Substitutions in a nanobody directed at a Vagococcus DUF2969 protein

The target is a DUF2969 domain-containing protein from Vagococcus.

Target sequence: MKKNKSVEVELNEVTVQRNGEMVTIYQLTSGKTVIGEITELSENKFQVSSGTSFNLFTKSIDSGCEELLRYWNLTN

Starting nanobody, numbered sequentially along the chain: QVQLVESGGGLVQAGGSLRLSCAASGRTSSIYVMAWFRQAPGKEREFVAAVSRLSITSYADSVKGRFTISRDNAKNTVFLQMNSLKPEDTAVYYCAAGNELGSPSLERNYDYWGQGTQVTVSS

Structure prediction before any mutation:
Amino acid sequence: MKKNKSVEVELNEVTVQRNGEMVTIYQLTSGKTVIGEITELSENKFQVSSGTSFNLFTKSIDSGCEELLRYWNLTN
Amino acid sequence: QVQLVESGGGLVQAGGSLRLSCAASGRTSSIYVMAWFRQAPGKEREFVAAVSRLSITSYADSVKGRFTISRDNAKNTVFLQMNSLKPEDTAVYYCAAGNELGSPSLERNYDYWGQGTQVTVSS
């Protein structure tokens, strides 16, 4: 399924160290463009962000991806 | 209530390509994510790639740039295009399907599994 612009969306899982703890980050990308990030804060709490102005919490990666895609579609 | 059937495995020389297919049947309306895992002899099964119903993809680092996962939602079929194959890619490849997109690499997030198809890459 390709959109008018042939945009492919990829979820990249990265584990990074922040404040002495390993934190899992899921980066949602379209080609070379970063749509946003989902940061695992705990088992059922994820911080979803895009730039400095879009920020919210979800209980799952799935919900986080849906929120980022909705935000992206409304602003691009 | 979902059956997954893999096909497309075989023997190929290093540097070659193979395309795997996995068809889902049964109560497929609940399937949100489909994925490929693989297990080499004597090793634990490992994540390869996943794709959601919305075409969100994920790849293990070891296959990025060489493998491409794609999905035909109308046919409930997932494909794995494997290029630039290496002997290290030799494994049984398993198709898996789940009801939601959790961490793509966690086997427990996938409710349905196929029986696997052998891929052998010779030097």

Every structure and binding effect described here is a computational prediction, not a measurement.

The first mutant combines S103P and P104Y in the nanobody's CDR3, and the predicted result is a loss of binding relative to the starting design, which remains the baseline. Originally, Ser103 hydrogen-bonds to target Glu13, and Pro104 grazes target Leu11, Glu13 and Tyr26. The mutant cannot be placed reliably on the target. Either removal of the hydroxyl or the bulk of tyrosine could be responsible.

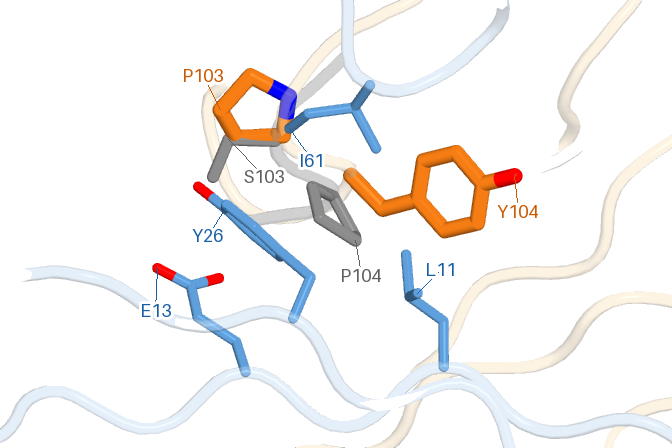
S103P and P104Y are overlaid on the baseline pose near target Leu11, Glu13, Tyr26 and Ile61, with old side chains gray, new ones orange and target residues blue. In every panel, a dashed line is a polar contact in that particular model; a bond that most other predictions lack is treated as absent in the text.

With S105D in CDR3, the binder is expected to underperform the baseline. Ser105 lies at the edge of contact with target Glu13, and the mutant has no dependable binding geometry. Repulsion between the two carboxylates is a plausible cause.

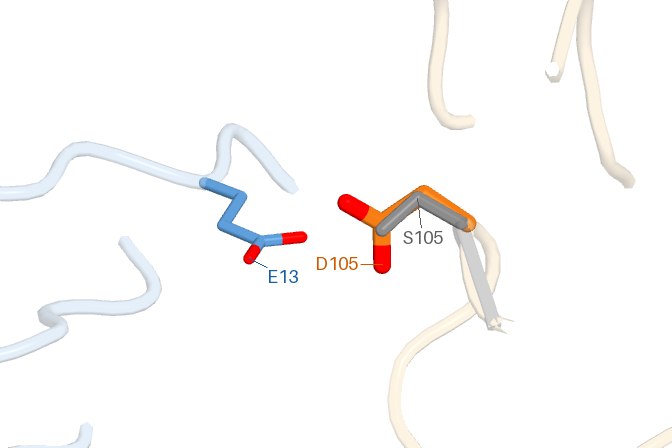
S105D is overlaid on the baseline pose beside target Glu13.

In terms of predicted binding, T57F in CDR2 is an improvement, and it becomes the baseline. Thr57 forms backbone hydrogen bonds with target Val9 and Leu11. Phe57 keeps them and also rests against target Glu8, while binder Pro104 gains packing against target Leu11. The ring probably covers the methylene groups of the glutamate, adding buried surface beside the paired backbones.

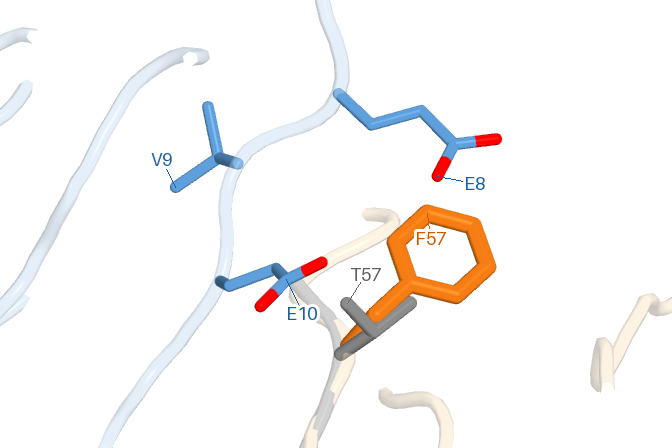
T57F is shown with target Glu8, Val9 and Glu10.

When L54S in CDR2 and G102R in CDR3 are examined together, the computed result is a loss relative to the baseline. Leu54 makes glancing contact with target Glu66, as Gly102 does with target Ile61, and no convincing complex emerges for the mutant. Serine gives up nonpolar surface and arginine may crowd the target helix, but these effects cannot be separated.

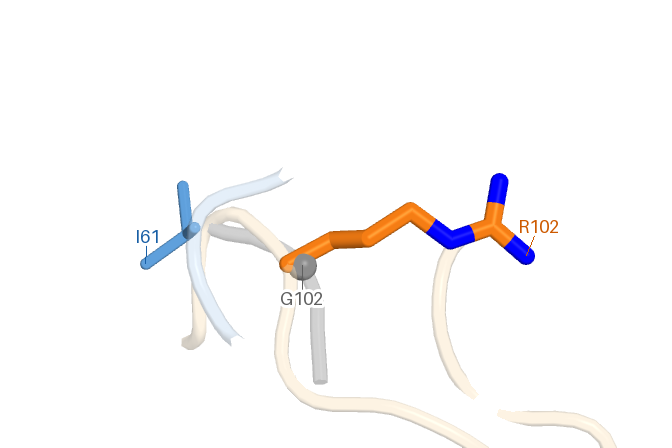
G102R is shown with target Ile61.

With R53K in CDR2, the binder is predicted to track the baseline closely. Neither arginine nor lysine holds a lasting contact with the target, and the positive charge is conserved. The baseline keeps Arg53.

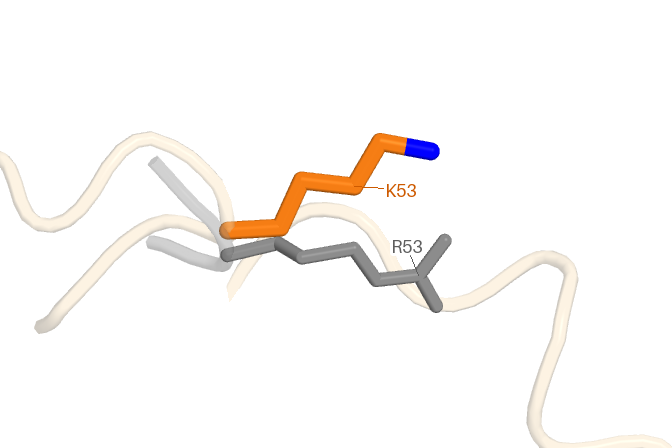
R53K is shown, with no target residue near enough to draw.

In modelled binding, the pairing of I56V in CDR2 with E100R in CDR3 is an improvement, and both are carried forward. Ile56 sits against target Leu11 and Cys65, whereas the smaller Val56 only brushes target Val9, Leu11, Leu28 and Leu69. Glu100 has no persistent contact in the baseline, while Arg100 just reaches target Asp62. Binder Leu54 also settles against target Glu66. Reversing a negative charge near an acidic helix is a reasonable explanation, although neither substitution is tested alone.

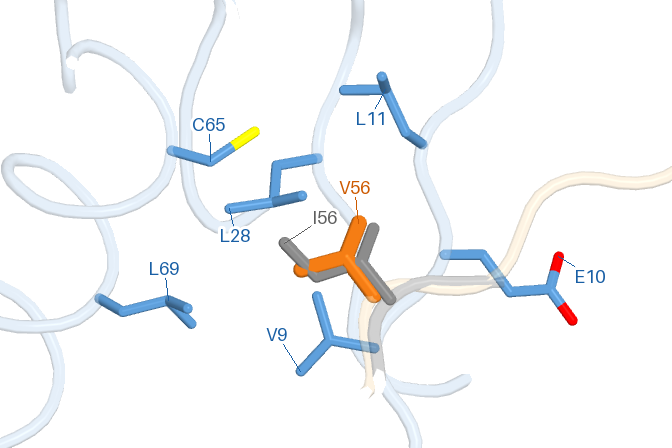
I56V is shown with target Val9, Glu10, Leu11, Leu28, Cys65 and Leu69.

For the mutant carrying F57Y and S105D, the prediction is a large loss of binding. In the baseline, Phe57 lies against target Glu8 and pairs with Val9 and Leu11, and binder Ser105 now hydrogen-bonds to target Glu13. The mutant's placement is uncertain. Aspartate replaces a hydrogen-bond donor with a like charge and is already unfavorable in the starting design, so it probably contributes. The effect of the tyrosine hydroxyl is unresolved.

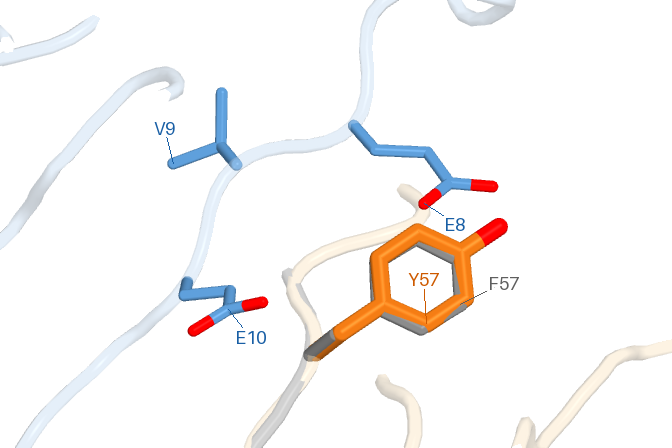
F57Y is overlaid on the baseline pose with target Glu8, Val9 and Glu10.

As long as S105R is included, the binder is expected to fall short of the baseline. In place of the serine hydrogen bond, Arg105 lies along target Glu13 and forms a salt bridge with it, while binder Ser103 loses its own hydrogen bond to that glutamate. Complementary charge seems insufficient to replace a compact hydroxyl here.

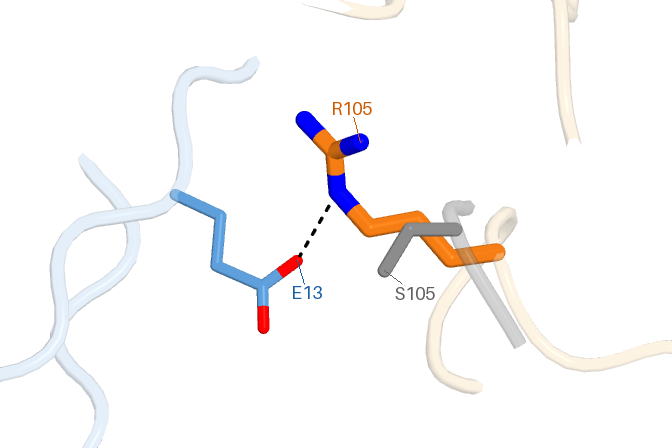
S105R is shown with target Glu13.

In terms of predicted binding, S55T in CDR2 together with L101V in CDR3 is a large step backward. Ser55 only skims target Val7 and Val9. Leu101 is more deeply engaged, fitting against target Ile61 and Asp62 and hydrogen-bonding to Asp62 through its backbone. The mutant yields no trustworthy complex. A shorter, beta-branched valine might disturb this arrangement, though the threonine may share responsibility.

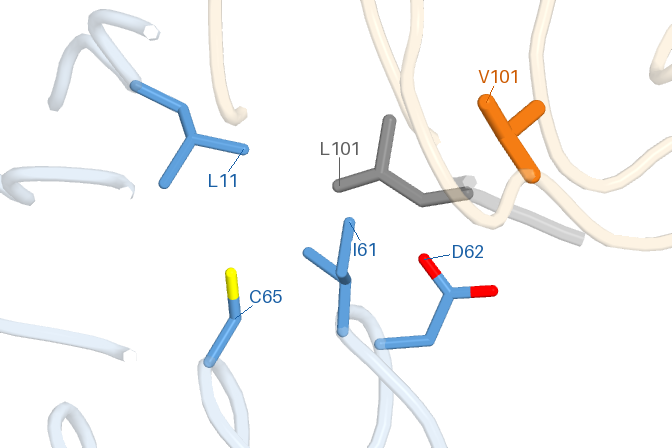
L101V is shown with target Leu11, Ile61, Asp62 and Cys65.

Binding is computed for F57A, and the result is a large loss relative to the baseline. Alanine could in principle keep the backbone bonds to target Val9 and Leu11, yet the mutant finds no well-defined position. This suggests that the ring lying over target Glu8 helps to support the backbone pairing.

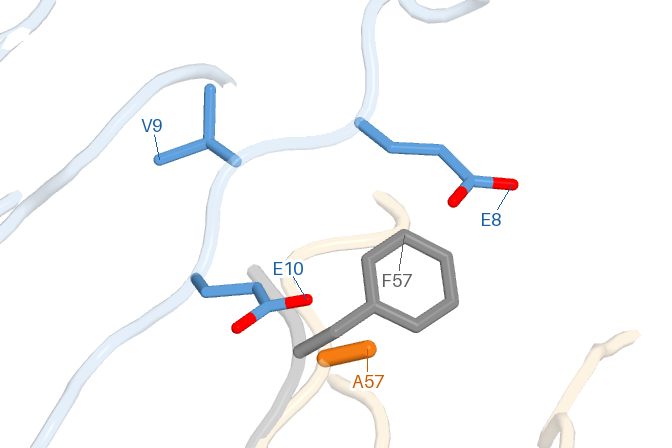
F57A is overlaid on the baseline pose with target Glu8, Val9 and Glu10.

With S58H in CDR2, the binder is predicted to underperform the baseline by a wide margin. Ser58 hydrogen-bonds to the backbone of target Leu11, and the histidine mutant cannot be positioned with confidence. A bond from so short a side chain requires a close approach, which an imidazole ring probably obstructs.

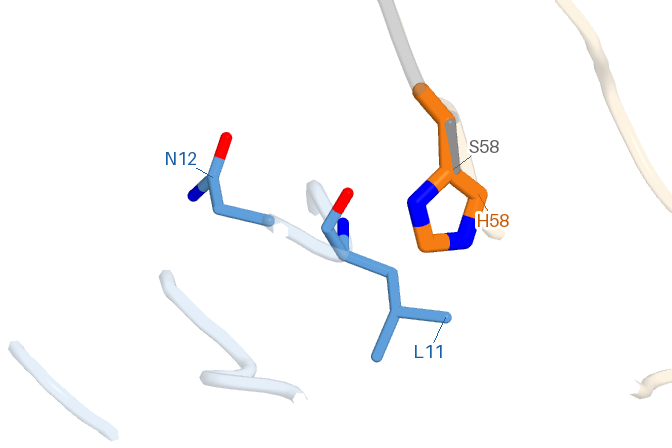
S58H is overlaid on the baseline pose with target Leu11 and Asn12.

In modelled binding, S105N is a large step backward. The hydroxyl that bonds to target Glu13 gives way to an amide, and no reliable complex results. Because asparagine is neutral and can donate hydrogen bonds, the preference for serine appears to involve size and geometry as well as charge.

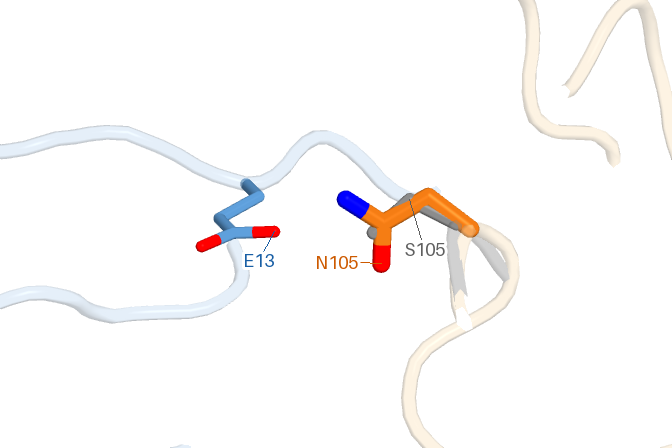
S105N is shown with target Glu13.

For F57I combined with G102A, the predicted result is a large loss of binding. Ile57 preserves the backbone bonds to target Val9 and Leu11 but lacks the packing against Glu8. Ala102, like glycine, makes only marginal contact with target Ile61, and binder Ser105 loses its hydrogen bond to target Glu13. The outcome fits a role for the phenyl ring, but the added methyl group could also strain CDR3.

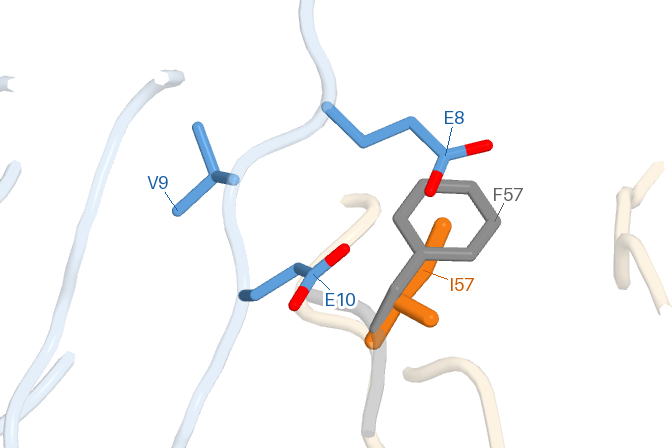
F57I is shown with target Glu8, Val9 and Glu10.

With R53K and S55P in CDR2, the binder is expected to outbind the baseline, and both substitutions are retained. Position 53 still has no stable target contact. Ser55 lightly touches target Val7 and Val9, and Pro55 only Val9, but the neighboring binder Val56 now nestles against target Leu11 and Leu28. Since R53K alone is neutral on an earlier baseline, proline is the likelier contributor, perhaps by restricting the loop to a shape that seats Val56.

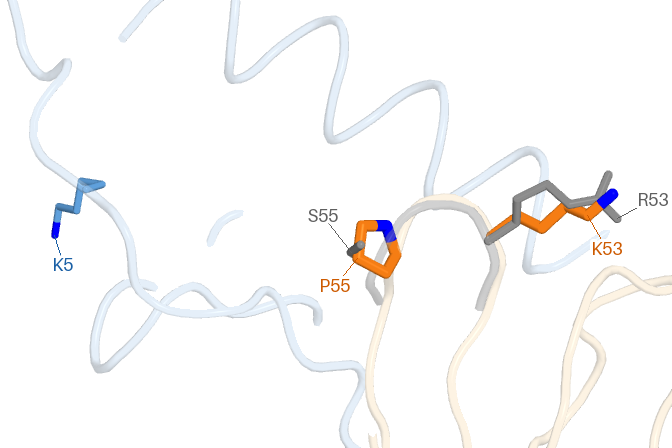
S55P and R53K are shown with target Lys5.

In terms of predicted binding, S105R on this new baseline is a step backward. Arginine again trades the serine hydrogen bond for packing and a salt bridge with target Glu13. This time no other contact is lost, so the earlier loss of the Ser103 bond is unlikely to be the whole explanation. The cost of ordering a long, flexible side chain may matter in both cases.

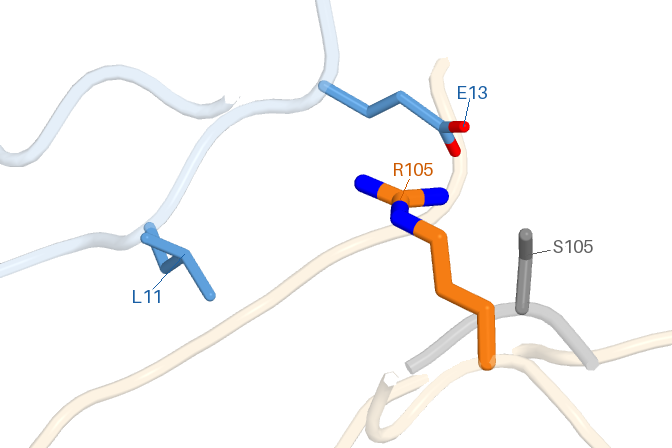
S105R is shown with target Leu11 and Glu13.

Binding is computed for Y32D in CDR1, and the result is a gain that makes this mutant the baseline. Tyr32 leans on target Asp62 and hydrogen-bonds to target Glu66. Asp32 gives up both interactions and brings a like charge close to Asp62. Binder Tyr59 also loses its packing against target Glu10, and binder Leu101 loses a hydrogen bond to Asp62, although their backbone-to-backbone pairing persists. The contacts do not explain the gain.

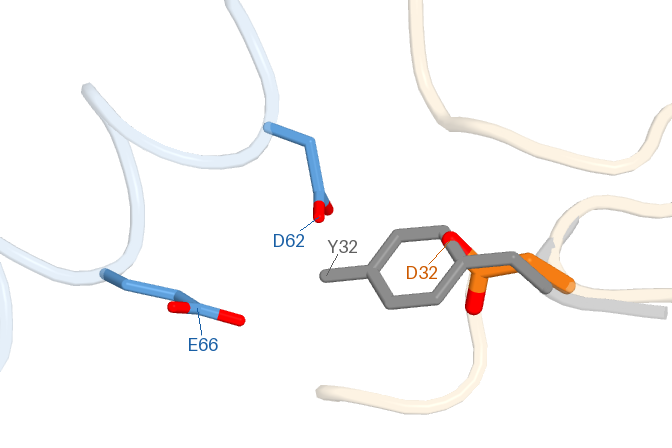
Y32D is shown with target Asp62 and Glu66.

As long as V56W and S105K are included, the binder is expected to fall far below the baseline. Val56 fits against target Leu11 and Leu28, and Ser105 bonds to target Glu13, whereas the mutant has no credible bound arrangement. Tryptophan may be too large for the leucine patch, and lysine may share the drawbacks of arginine at position 105.

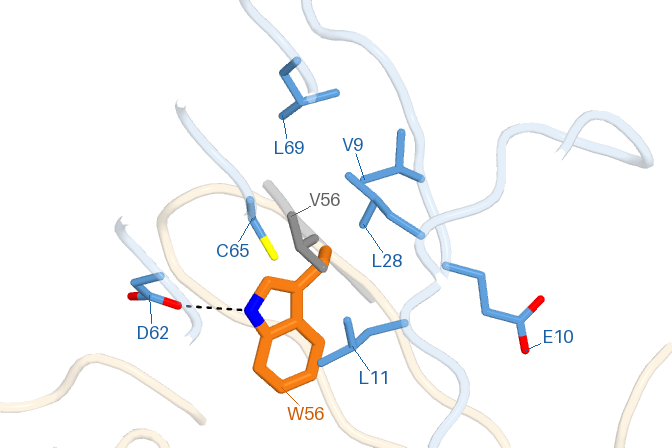
V56W is shown with target Val9, Glu10, Leu11, Leu28, Asp62, Cys65 and Leu69.

In modelled binding, S103T in CDR3 is a large step backward. Ser103 rests against target Tyr26 in this baseline, and Thr103 hydrogen-bonds to it instead, while binder Tyr59 regains contact with target Glu10. These changes do not account for so large a loss, though beta-branching may be poorly tolerated in this part of the loop.

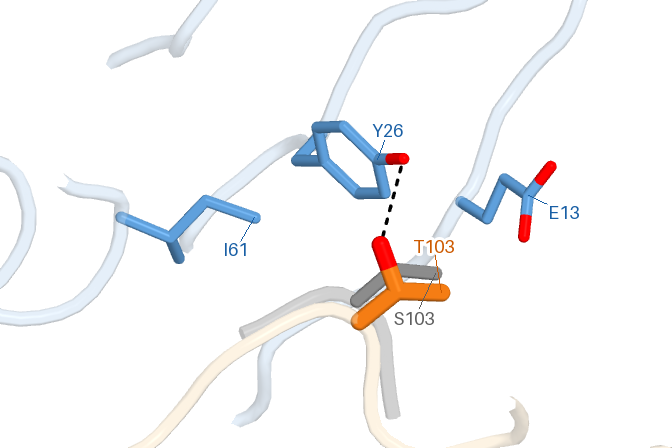
S103T is shown with target Glu13, Tyr26 and Ile61.

The best design overall carries Y32D, R53K, S55P, I56V, T57F and E100R. It is predicted to bind far better than the starting nanobody, and its interface is modelled with moderate confidence.

Final sequence: QVQLVESGGGLVQAGGSLRLSCAASGRTSSIDVMAWFRQAPGKEREFVAAVSKLPVFSYADSVKGRFTISRDNAKNTVFLQMNSLKPEDTAVYYCAAGNRLGSPSLERNYDYWGQGTQVTVSS

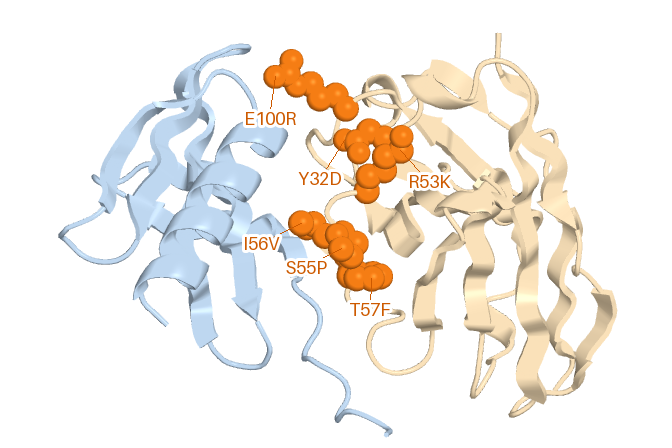
The whole final complex is shown with the target pale blue, the binder pale orange and the side chains that differ from the start as orange spheres.

Against this target, the predictions favor a binder whose CDR2 pairs with the backbone of target Val9 and Leu11. Phenylalanine is preferred at binder position 57, where it covers target Glu8, and a small serine at 58, where it reaches the Leu11 backbone. A compact nonpolar residue at 56, apparently helped by Pro55, meets target Leu11 and Leu28. Binder Pro104 adds packing on Leu11, and framework Lys64 hydrogen-bonds to target Asn12.

Along the target's acidic helix, the favored design holds Leu101 against target Asp62 through both backbone and packing contacts, with Arg100 against target Ser60 and Asp62 and Leu54 against target Glu66. Aspartate is preferred to tyrosine at binder position 32 despite the nearby Asp62, so charge matching alone is an unreliable guide. Serine is favored at 103, beside target Tyr26, and at 105, where it bonds to target Glu13.

The predictions argue against removing the ring at 57, enlarging 58, branching 103, or replacing Ser105, even with a residue that forms a salt bridge. More tentatively, since these substitutions occur only in pairs, they also disfavor a bulky residue at 56 or 104, a shorter one at 101, and replacement of Gly102.